The target is a hypervirulence associated protein TUDOR domain-containing protein from Mycobacteriaceae, or possibly one domain of it. The site is a loop tipped with a tryptophan, the strands on either side, and a short piece of a second loop.

The target sequence: MSWQTGDFVTASREIDEMDVQTVPEGAVGTVAETTVFGKPKVVCFTVPTVWGPKRACVHVHRGDVELAG

The binder is an antibody Fv, which starts as: VH: QVQLPESGPRLVKPSETLSLTCSVSGESINSRSYSWTWIRQHPGKGLEWIGNINHSGLTDYSPSLKTRLTISIDTSKNQFYLRLNSATAADTAVYYCARLKSIPLSPYGYKNVMDVWGQGTTVTVSS VL: DIVMTQSPLSLPVTPGEPASISCRSSQSLLDSDGNTYLDWYLQKPGQSPQLLIYLVSNRFSGVPDRFSGSGSGTYFTLKISRVEAEDVGVYYCMQDVQDTATFGQGTKVEIK

Structure prediction before any mutation:
């Protein structure tokens, strides 16, 4: 299976990264960057908050995301 | 005209739970257009945001208070609540509730701002 | 946590003259949606706070046009072109670029 930039994904678990909005499990995002082996490297999520939606671009690792389609 | 009176005990003993109610009048708290927030102001000091809640129960909590903090909403009573466990003297403050109004962003999205505030209620945590 | 630092903390002013307050954040308030999440509030003596400016430079409804905001990234300024007696109080900048919010420590504006 090969991932591509623009693929829709969901967060399989909460993702925390310094100085970036925390991504909750189940958040929807798109692949922004892949590795040379076609694995997701950077994913950008839109996170609902009571302040308003917040965009979070985070580095992902094995098991952090699942392809939505 | 929307009003947001705060109510609850004015004196809380250390280690006890600080509990406040914001009673919303002049509109429904179950609105998708508005959300609700708690802010406090320590004696002689500035404003500190506590946390938010919307009609569906989604919350945002201040990291410094998160482990002791619960904000809840009861749409049938048109009220939302602040519960802060294990109170200390550092929790002595004027507590405000406020309404978050949705501002549409161009070309899409929105941001909430605090457009209506309650009058504030003083809570003292002391032996 | 994003730390918001205001300067000055106390600002004596003469009516009719301009005033300027700065606010600095410990990280950029620009979200990837292109918006910068910096607001200004005023608390007049004995009153609850009120919104003045949202998203750096947008005056909230009913706010006089002598108030203006500017800035980007980590540095922001609130200006009052001609200070009036009713402008006294404590001014706060606030950020909500993520799911939390923090205020500056406040700038007390008073007539000298």
């Amino acid at each position: 299976m090969s991932w591509q930039t623009g693929d829709f994904v969901t967060a399989s678990r909460e993702i925390d990264e310094m100085d970036v909005q925390t991504v909750p499990e189940g958040a929807v995002g798109t692949v922004a960057e892949t590795t040379v082996f076609g694995k997701p490297k950077v994913v950008c999520f839109t996170v609902p908050t009571v302040w308003g939606p917040k965009r979070a671009c985070v580095h992902v690792h094995r098991g952090d995301v699942e392809l939505a389609g | 005209q929307v009003q947001l009176p705060e109510s609850g005990p004015r004196l809380v003993k250390p280690s006890e739970t600080l509990s406040l109610t914001c009673s919303v009048s002049g509109e429904s708290i179950n609105s998708r257009s508005y959300s609700w927030t708690w802010i406090r102001q320590h004696p002689g000091k500035g404003l500190e945001w506590i946390g938010n809640i919307n009609h569906s129960g989604l919350t945002d909590y201040s990291p410094s208070l998160k482990t002791r903090l619960t904000i809840s909403i009861d749409t049938s009573k048109n009220q939302f609540y602040l519960r802060l466990n294990s109170a200390t003297a550092a929790d002595t403050a004027v507590y405000y509730c406020a309404r978050l109004k949705s501002i549409p962003l161009s070309p899409y999205g929105y941001k909430n701002v605090m457009d209506v505030w309650g009058q504030g209620t003083t809570v003292t945590v002391s032996s | 946590d994003i730390v918001m630092t205001q300067s000055p903390l106390s600002l004596p002013v003469t009516p009719g003259e301009p005033a300027s307050i700065s606010c600095r954040s410990s990280q950029s308030l620009l979200d990837s949606d292109g918006n910068t999440y910096l607001d200004w509030y005023l608390q007049k003596p004995g009153q609850s706070p009120q919104l003045l400016i949202y998203l750096v430079s947008n005056r909230f409804s009913g706010v006089p046009d002598r108030f203006s905001g500017s800035g980007s990234g980590t540095y922001f300024t609130l200006k009052i072109s001609r200070v009036e007696a009713e402008d006294v109080g404590v001014y706060y900048c606030m950020q909500d670029v993520q799911d939390t919010a923090t205020f500056g420590q406040g700038t007390k504006v008073e007539i000298k």

Numbering runs sequentially along each chain, not by an antibody scheme. All structures and outcomes here are computed predictions, and none has been tested experimentally.

On the target, the site spans Pro48 to Cys57 and Asp19 to Gln21. In the starting design, residues from both VH and VL surround the target's Trp51. CDR-H2 lies against Thr49 and Val50, while CDR-L3 reaches Lys54 and the second loop.

The first candidate, VL Q98G, appears to impair predicted binding severely. In CDR-L3, Gln98 hydrogen-bonds to the backbone of the target's Asp19 and rests against Val20 and Gln21. With glycine, no reliable bound structure emerges. Removing the side chain probably costs a hold on the second loop, and may also loosen CDR-L3.

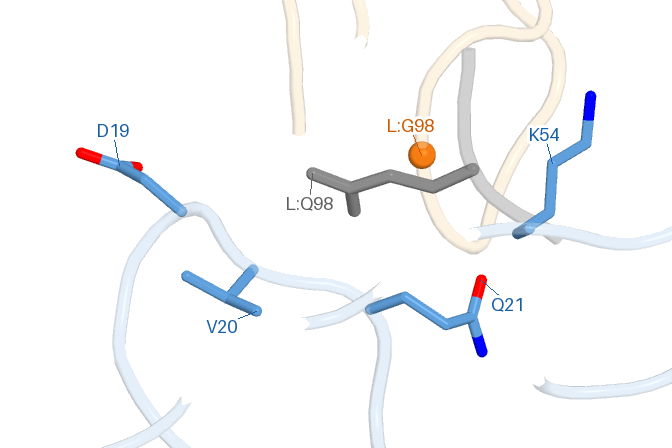
VL Q98G overlaid on the earlier pose near Asp19, Val20, Gln21 and Lys54, with the old side chain gray, the new one orange and target residues blue. In every panel, a dashed line is a polar contact in that particular model; the discussion ignores those that don't recur across predictions.

Think of VH N54L as a large downgrade to predicted binding. Asn54, in CDR-H2, touches the target's Val50, and leucine might seem a natural partner for a valine. Yet the complex can no longer be placed with confidence. Perhaps this spot needs asparagine's compact, polar shape.

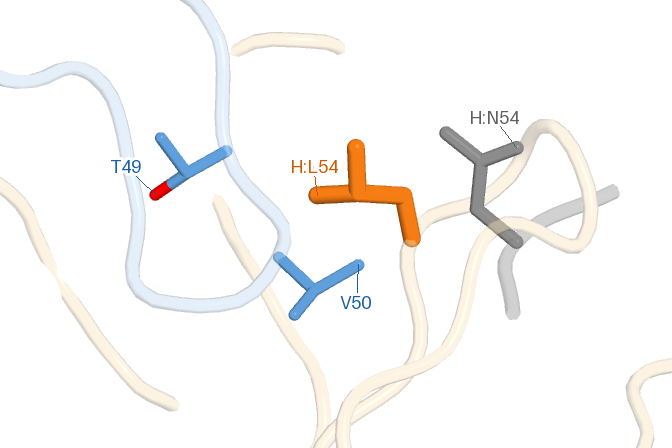
VH N54L beside the target's Thr49 and Val50.

For the VH I53W variant, the modelled interface binds better, and this becomes the best design so far. Both isoleucine and tryptophan only graze the target's Val50 from CDR-H2. Elsewhere, VL Asp31 gains contact with Arg55, and VH Asp60 loses its hydrogen bond to the Trp51 backbone. The contacts offer no clear explanation, so the benefit may be indirect.

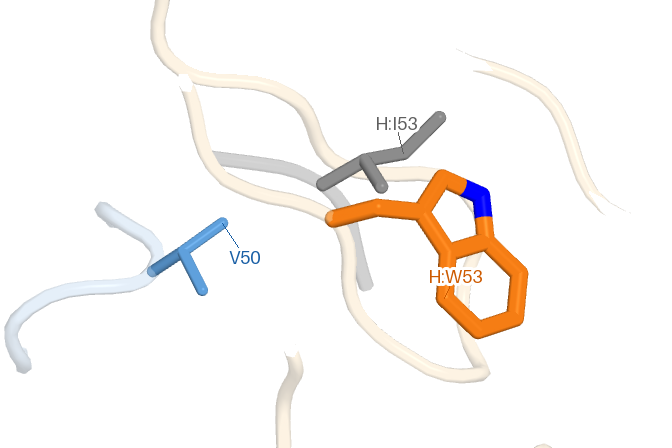
VH I53W beside the target's Val50.

Next door, VH N52T improves predicted engagement again and is carried forward. Asn52 touches the target's Val50 and Trp51, whereas threonine touches only Val50. VH Asn54 lets go of Val50 and VH Asp60 of Thr49, while VL Tyr37 meets Lys54. The shorter, branched side chain may let the target settle differently between the two chains.

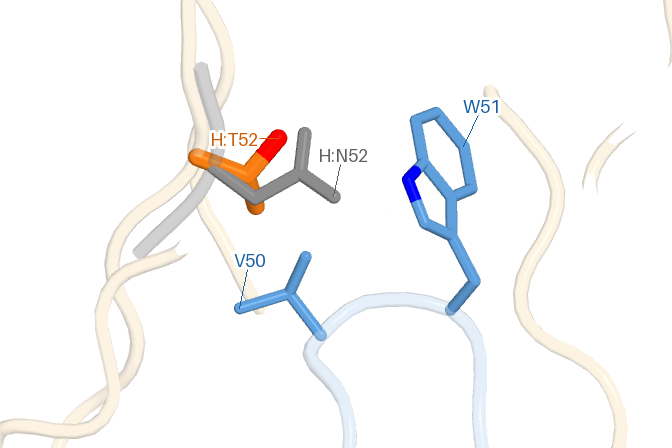
VH N52T with the target's Val50 and Trp51.

When VL S32Y and D33N are introduced together, computed binding improves, and both stay. In CDR-L1, Ser32 reaches only the target's Arg55, but tyrosine spreads across Val20, Arg55, Ala56 and Cys57. Residue 33 loses its charge and remains at the fringe, brushing Pro53, Arg55 and now Lys54. VL Asp31 also gains contact with Lys54, and the backbone of VL Val97 hydrogen-bonds to it. The ring's broader coverage is a plausible benefit, but neither change can be credited alone.

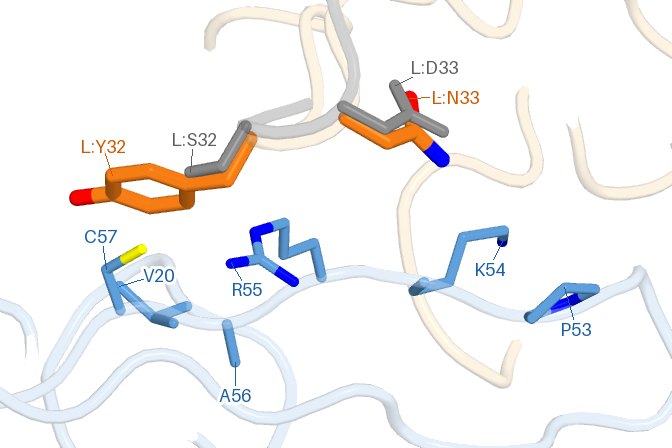
VL S32Y and D33N with the target's Val20, Pro53, Lys54, Arg55, Ala56 and Cys57.

The predicted effect of VL Y32F is neutral, so tyrosine remains. Phenylalanine covers the same four target residues, which suggests that the hydroxyl adds little here.

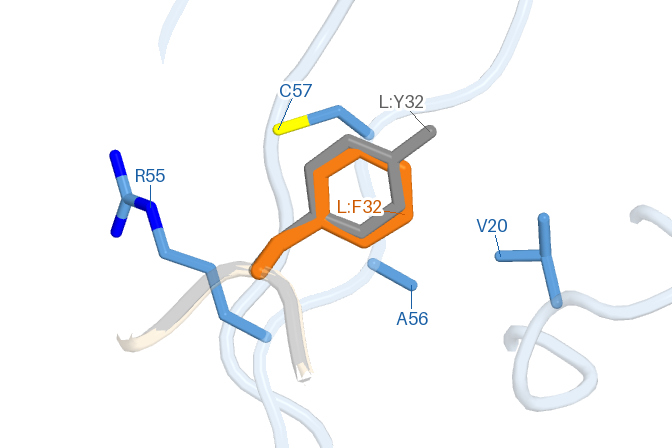
VL Y32F against the target's Val20, Arg55, Ala56 and Cys57.

Pairing VH Y110W with VL Q98I appears to weaken modelled binding. In CDR-H3, tryptophan keeps tyrosine's contacts with the target's Gly52 and Pro53. Isoleucine still touches Gln21, but the hydrogen bonds from residue 98 to Asp19 and Lys54 disappear. VL Asp1 and Gln27 pick up bonds to Asp19, while VL Tyr32 loses Val20 and VL Val97 loses Lys54. The disrupted CDR-L3 bonds are a likely cost, though the tryptophan could contribute.

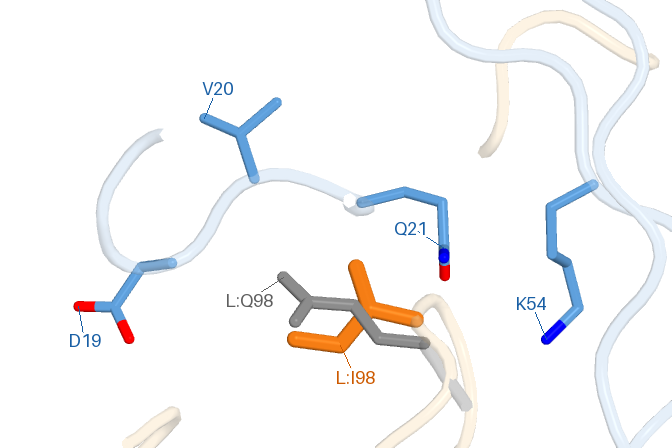
VL Q98I near the target's Asp19, Val20, Gln21 and Lys54.

VH Y110L with VL N33D is also a downgrade to predicted binding. Leucine keeps the target's Pro53 but loses Gly52, and the restored aspartate no longer brushes Lys54. VH Asn112 loses its backbone-to-backbone bond with Trp51. VL Asp31 and Val97 release Lys54, which forms a salt bridge with VL Asp96. A flat ring may suit the glycine and proline better than leucine does, but the two changes cannot be separated.

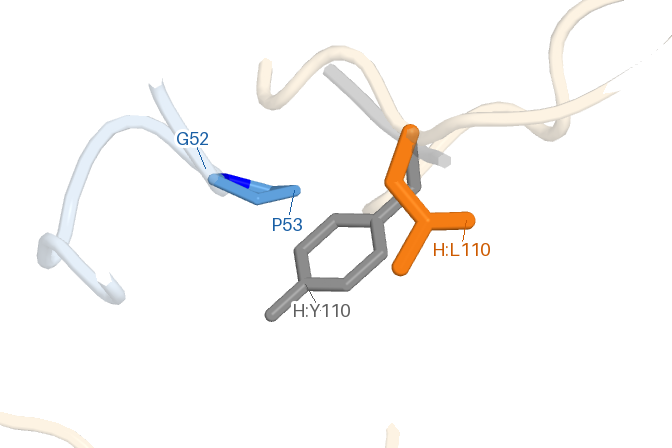
VH Y110L beside the target's Gly52 and Pro53.

For VL Y37K, the interface is predicted to bind far worse. Tyr37, in CDR-L1, lies against the target's Lys54, and its replacement leaves no convincing bound arrangement. An aromatic ring can support lysine's long side chain, whereas a second positive charge would be expected to repel it.

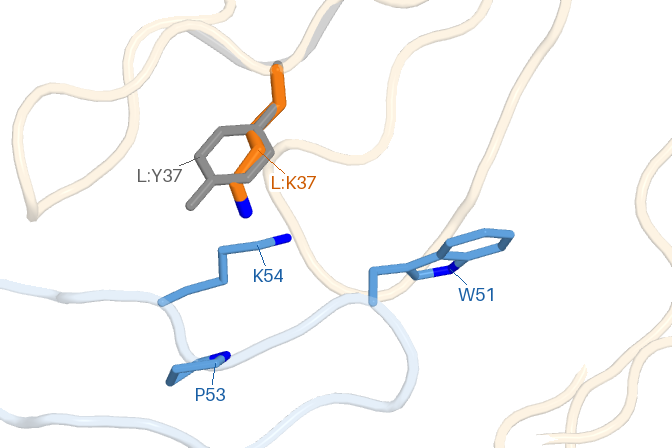
VL Y37K overlaid on the earlier pose near the target's Trp51, Pro53 and Lys54.

With VH D60F, predicted engagement falls far below that of the best design so far. Asp60, in CDR-H2, touches the target's Val50 and hydrogen-bonds to its backbone. Phenylalanine cannot make that bond and needs more room, which may be why the complex has no dependable pose.

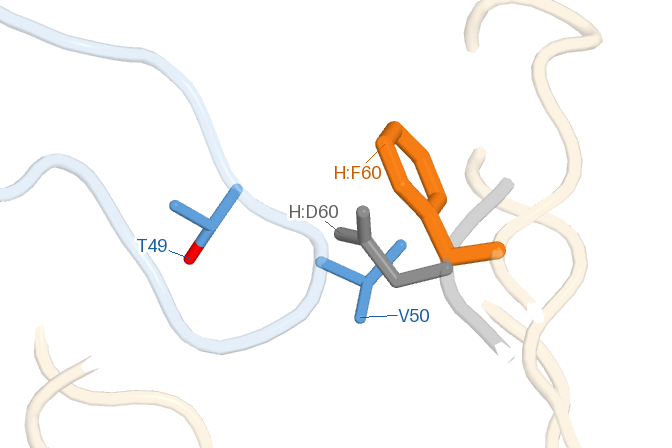
VH D60F overlaid on the earlier pose near the target's Thr49 and Val50.

When VL V97E is introduced, computed binding weakens sharply. Val97, in CDR-L3, bonds to the target's Lys54 through its backbone, but glutamate hardly reaches that lysine despite its opposite charge. VL Asp31 loses its hold on Lys54 and Arg55, including a hydrogen bond to the Arg55 backbone. New VL contacts, from Gln27 to Asp19, Asn33 to Arg55 and Asp96 to Lys54, do not make up for it. Valine may help keep the light-chain loops in position.

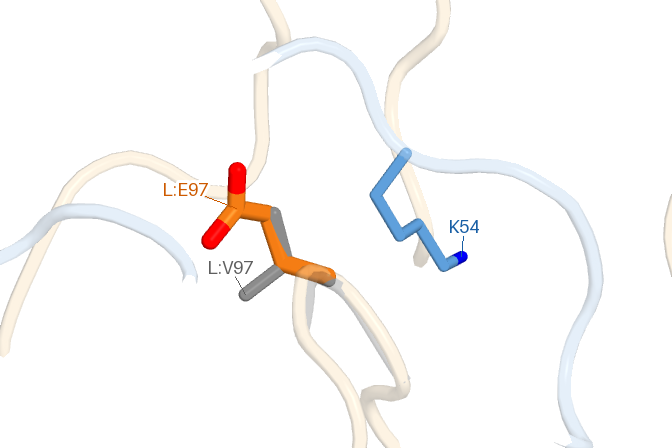
VL V97E beside the target's Lys54.

The predicted effect of VH L58G is strongly detrimental. From CDR-H2, Leu58 covers the target's Pro48, Thr49 and Val50, a largely nonpolar patch well matched to leucine. Glycine leaves nothing to cover it with, and the bound structure becomes uncertain.

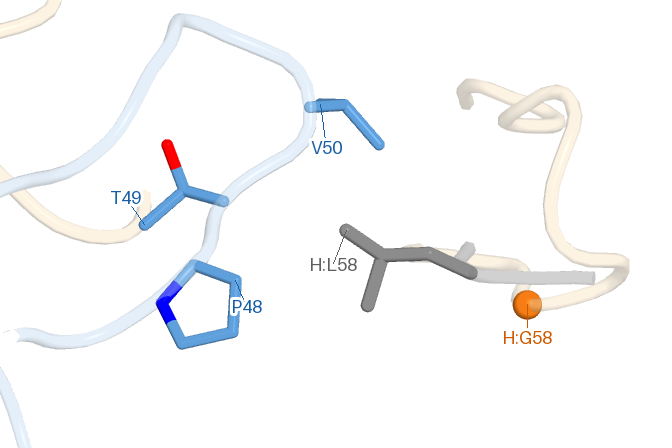
VH L58G overlaid on the earlier pose near the target's Pro48, Thr49 and Val50.

Combining VL Y32M with VL M94W appears to impair modelled binding heavily. Both keep their partners: residue 32 reaches the same four target residues, and residue 94, in CDR-L3, still meets Trp51. The shifts are in VH, where Met114 loses Trp51, Leu58 loses Val50, and Asp60 loses its bond to the Val50 backbone. Thr52 gains Trp51, and Asn54 gains Thr49 and Val50. A bulky tryptophan may crowd the pocket around the target's own, although neither change is tested alone.

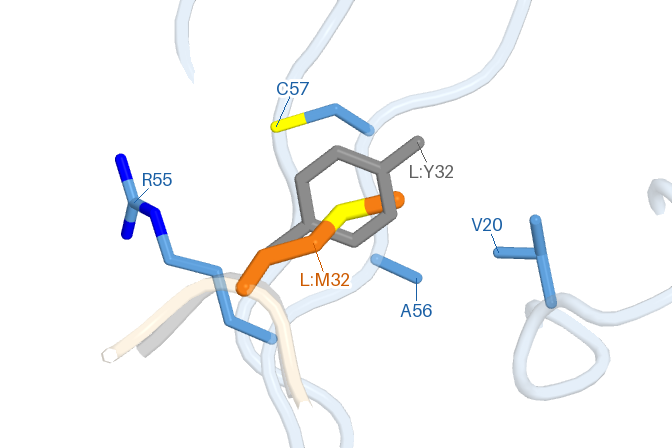
VL Y32M against the target's Val20, Arg55, Ala56 and Cys57.

Think of VL Y37I as a major downgrade to predicted binding. Unlike tyrosine, isoleucine makes no lasting contact with the target. VL Asp31 again loses Lys54 and Arg55, and the salt bridge from VL Asp96 to Lys54 reappears. Since both lysine and isoleucine fare poorly here, the tyrosine's shape and reach probably matter, beyond simply being uncharged.

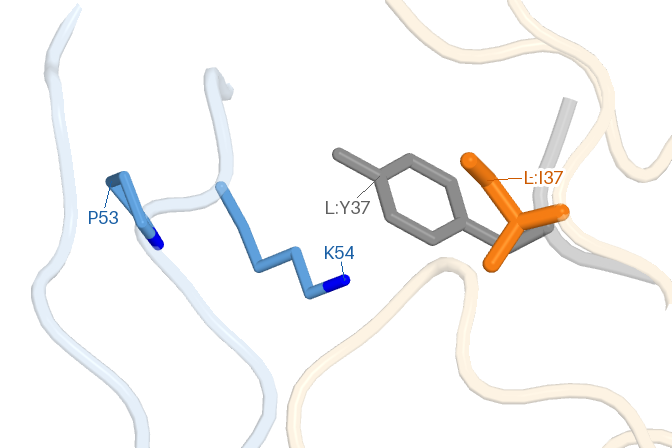
VL Y37I near the target's Pro53 and Lys54.

With VL Y32S and D96S together, the modelled interface binds about the same, and the best design so far stands. Ser32 retreats to the target's Arg55 alone, while VL Asn33 gains a hydrogen bond to the Pro53 backbone. In CDR-L3, Ser96 preserves aspartate's contact with Trp51 and its backbone bond to Lys54. So neither the ring at 32 nor the charge at 96 looks essential in this combination, though one change could be offsetting the other.

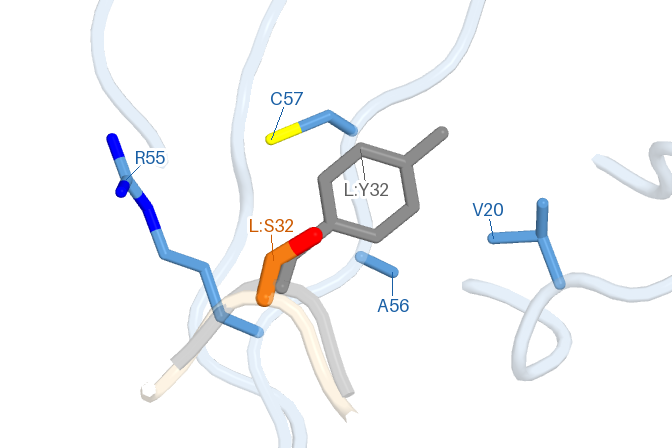
VL Y32S near the target's Val20, Arg55, Ala56 and Cys57.

Predicted engagement is greatly reduced by VH L100E. Leu100, in CDR-H3, is part of the nonpolar lining around the target's Trp51. Glutamate would put a charge against that ring, likely at a high cost in lost hydration, and no trustworthy pose is found.

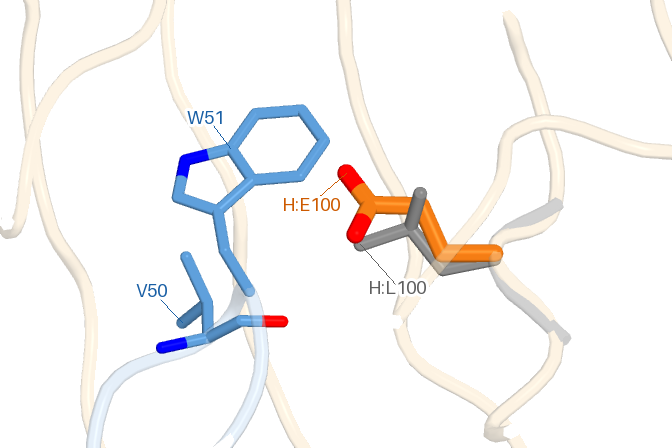
VH L100E overlaid on the earlier pose near the target's Val50 and Trp51.

The best design overall carries VH N52T and I53W with VL S32Y and D33N. It is predicted to bind far better than the start, though confidence in its interface is only moderate.

Its sequences are: VH: QVQLPESGPRLVKPSETLSLTCSVSGESINSRSYSWTWIRQHPGKGLEWIGTWNHSGLTDYSPSLKTRLTISIDTSKNQFYLRLNSATAADTAVYYCARLKSIPLSPYGYKNVMDVWGQGTTVTVSS VL: DIVMTQSPLSLPVTPGEPASISCRSSQSLLDYNGNTYLDWYLQKPGQSPQLLIYLVSNRFSGVPDRFSGSGSGTYFTLKISRVEAEDVGVYYCMQDVQDTATFGQGTKVEIK

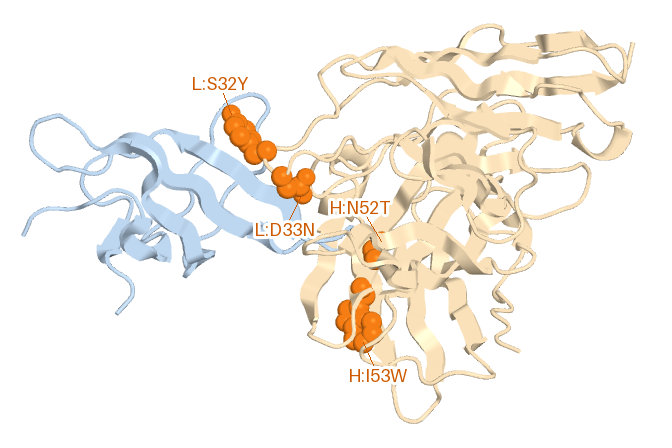
The final complex, with the target pale blue, the binder pale orange and side chains that differ from the start shown as orange spheres.

Taken together, the predictions favor a snug, mostly nonpolar pocket for the target's Trp51. VH Trp49, Leu100 and Met114 line it with VL Met94 and Ala101, while VH Asn112 bonds to the target loop's backbone. Avoid charge at VH 100, and be wary of extra bulk at VL 94. Along the target's Pro48 to Val50, the favored CDR-H2 has leucine at 58 for packing, aspartate at 60 for a backbone bond, threonine at 52 and asparagine at 54. Tryptophan at 53 seems to help indirectly. Avoid glycine at 58, phenylalanine at 60 and leucine at 54.

Around the target's Lys54 and Arg55, the predictions favor tyrosine at VL 37 and valine at VL 97, with VL Asp31 in contact. Adding an opposite charge at 97 does not help, and the Asp96 salt bridge returns only in candidates predicted to bind worse. VL Gln98 and Asp99 supply hydrogen bonds to the target's second loop, and glutamine at 98 is worth keeping, as is, more tentatively, VH Tyr110 against Gly52 and Pro53. There is more freedom at VL 32, where phenylalanine does as well as tyrosine and serine is tolerated alongside serine at VL 96.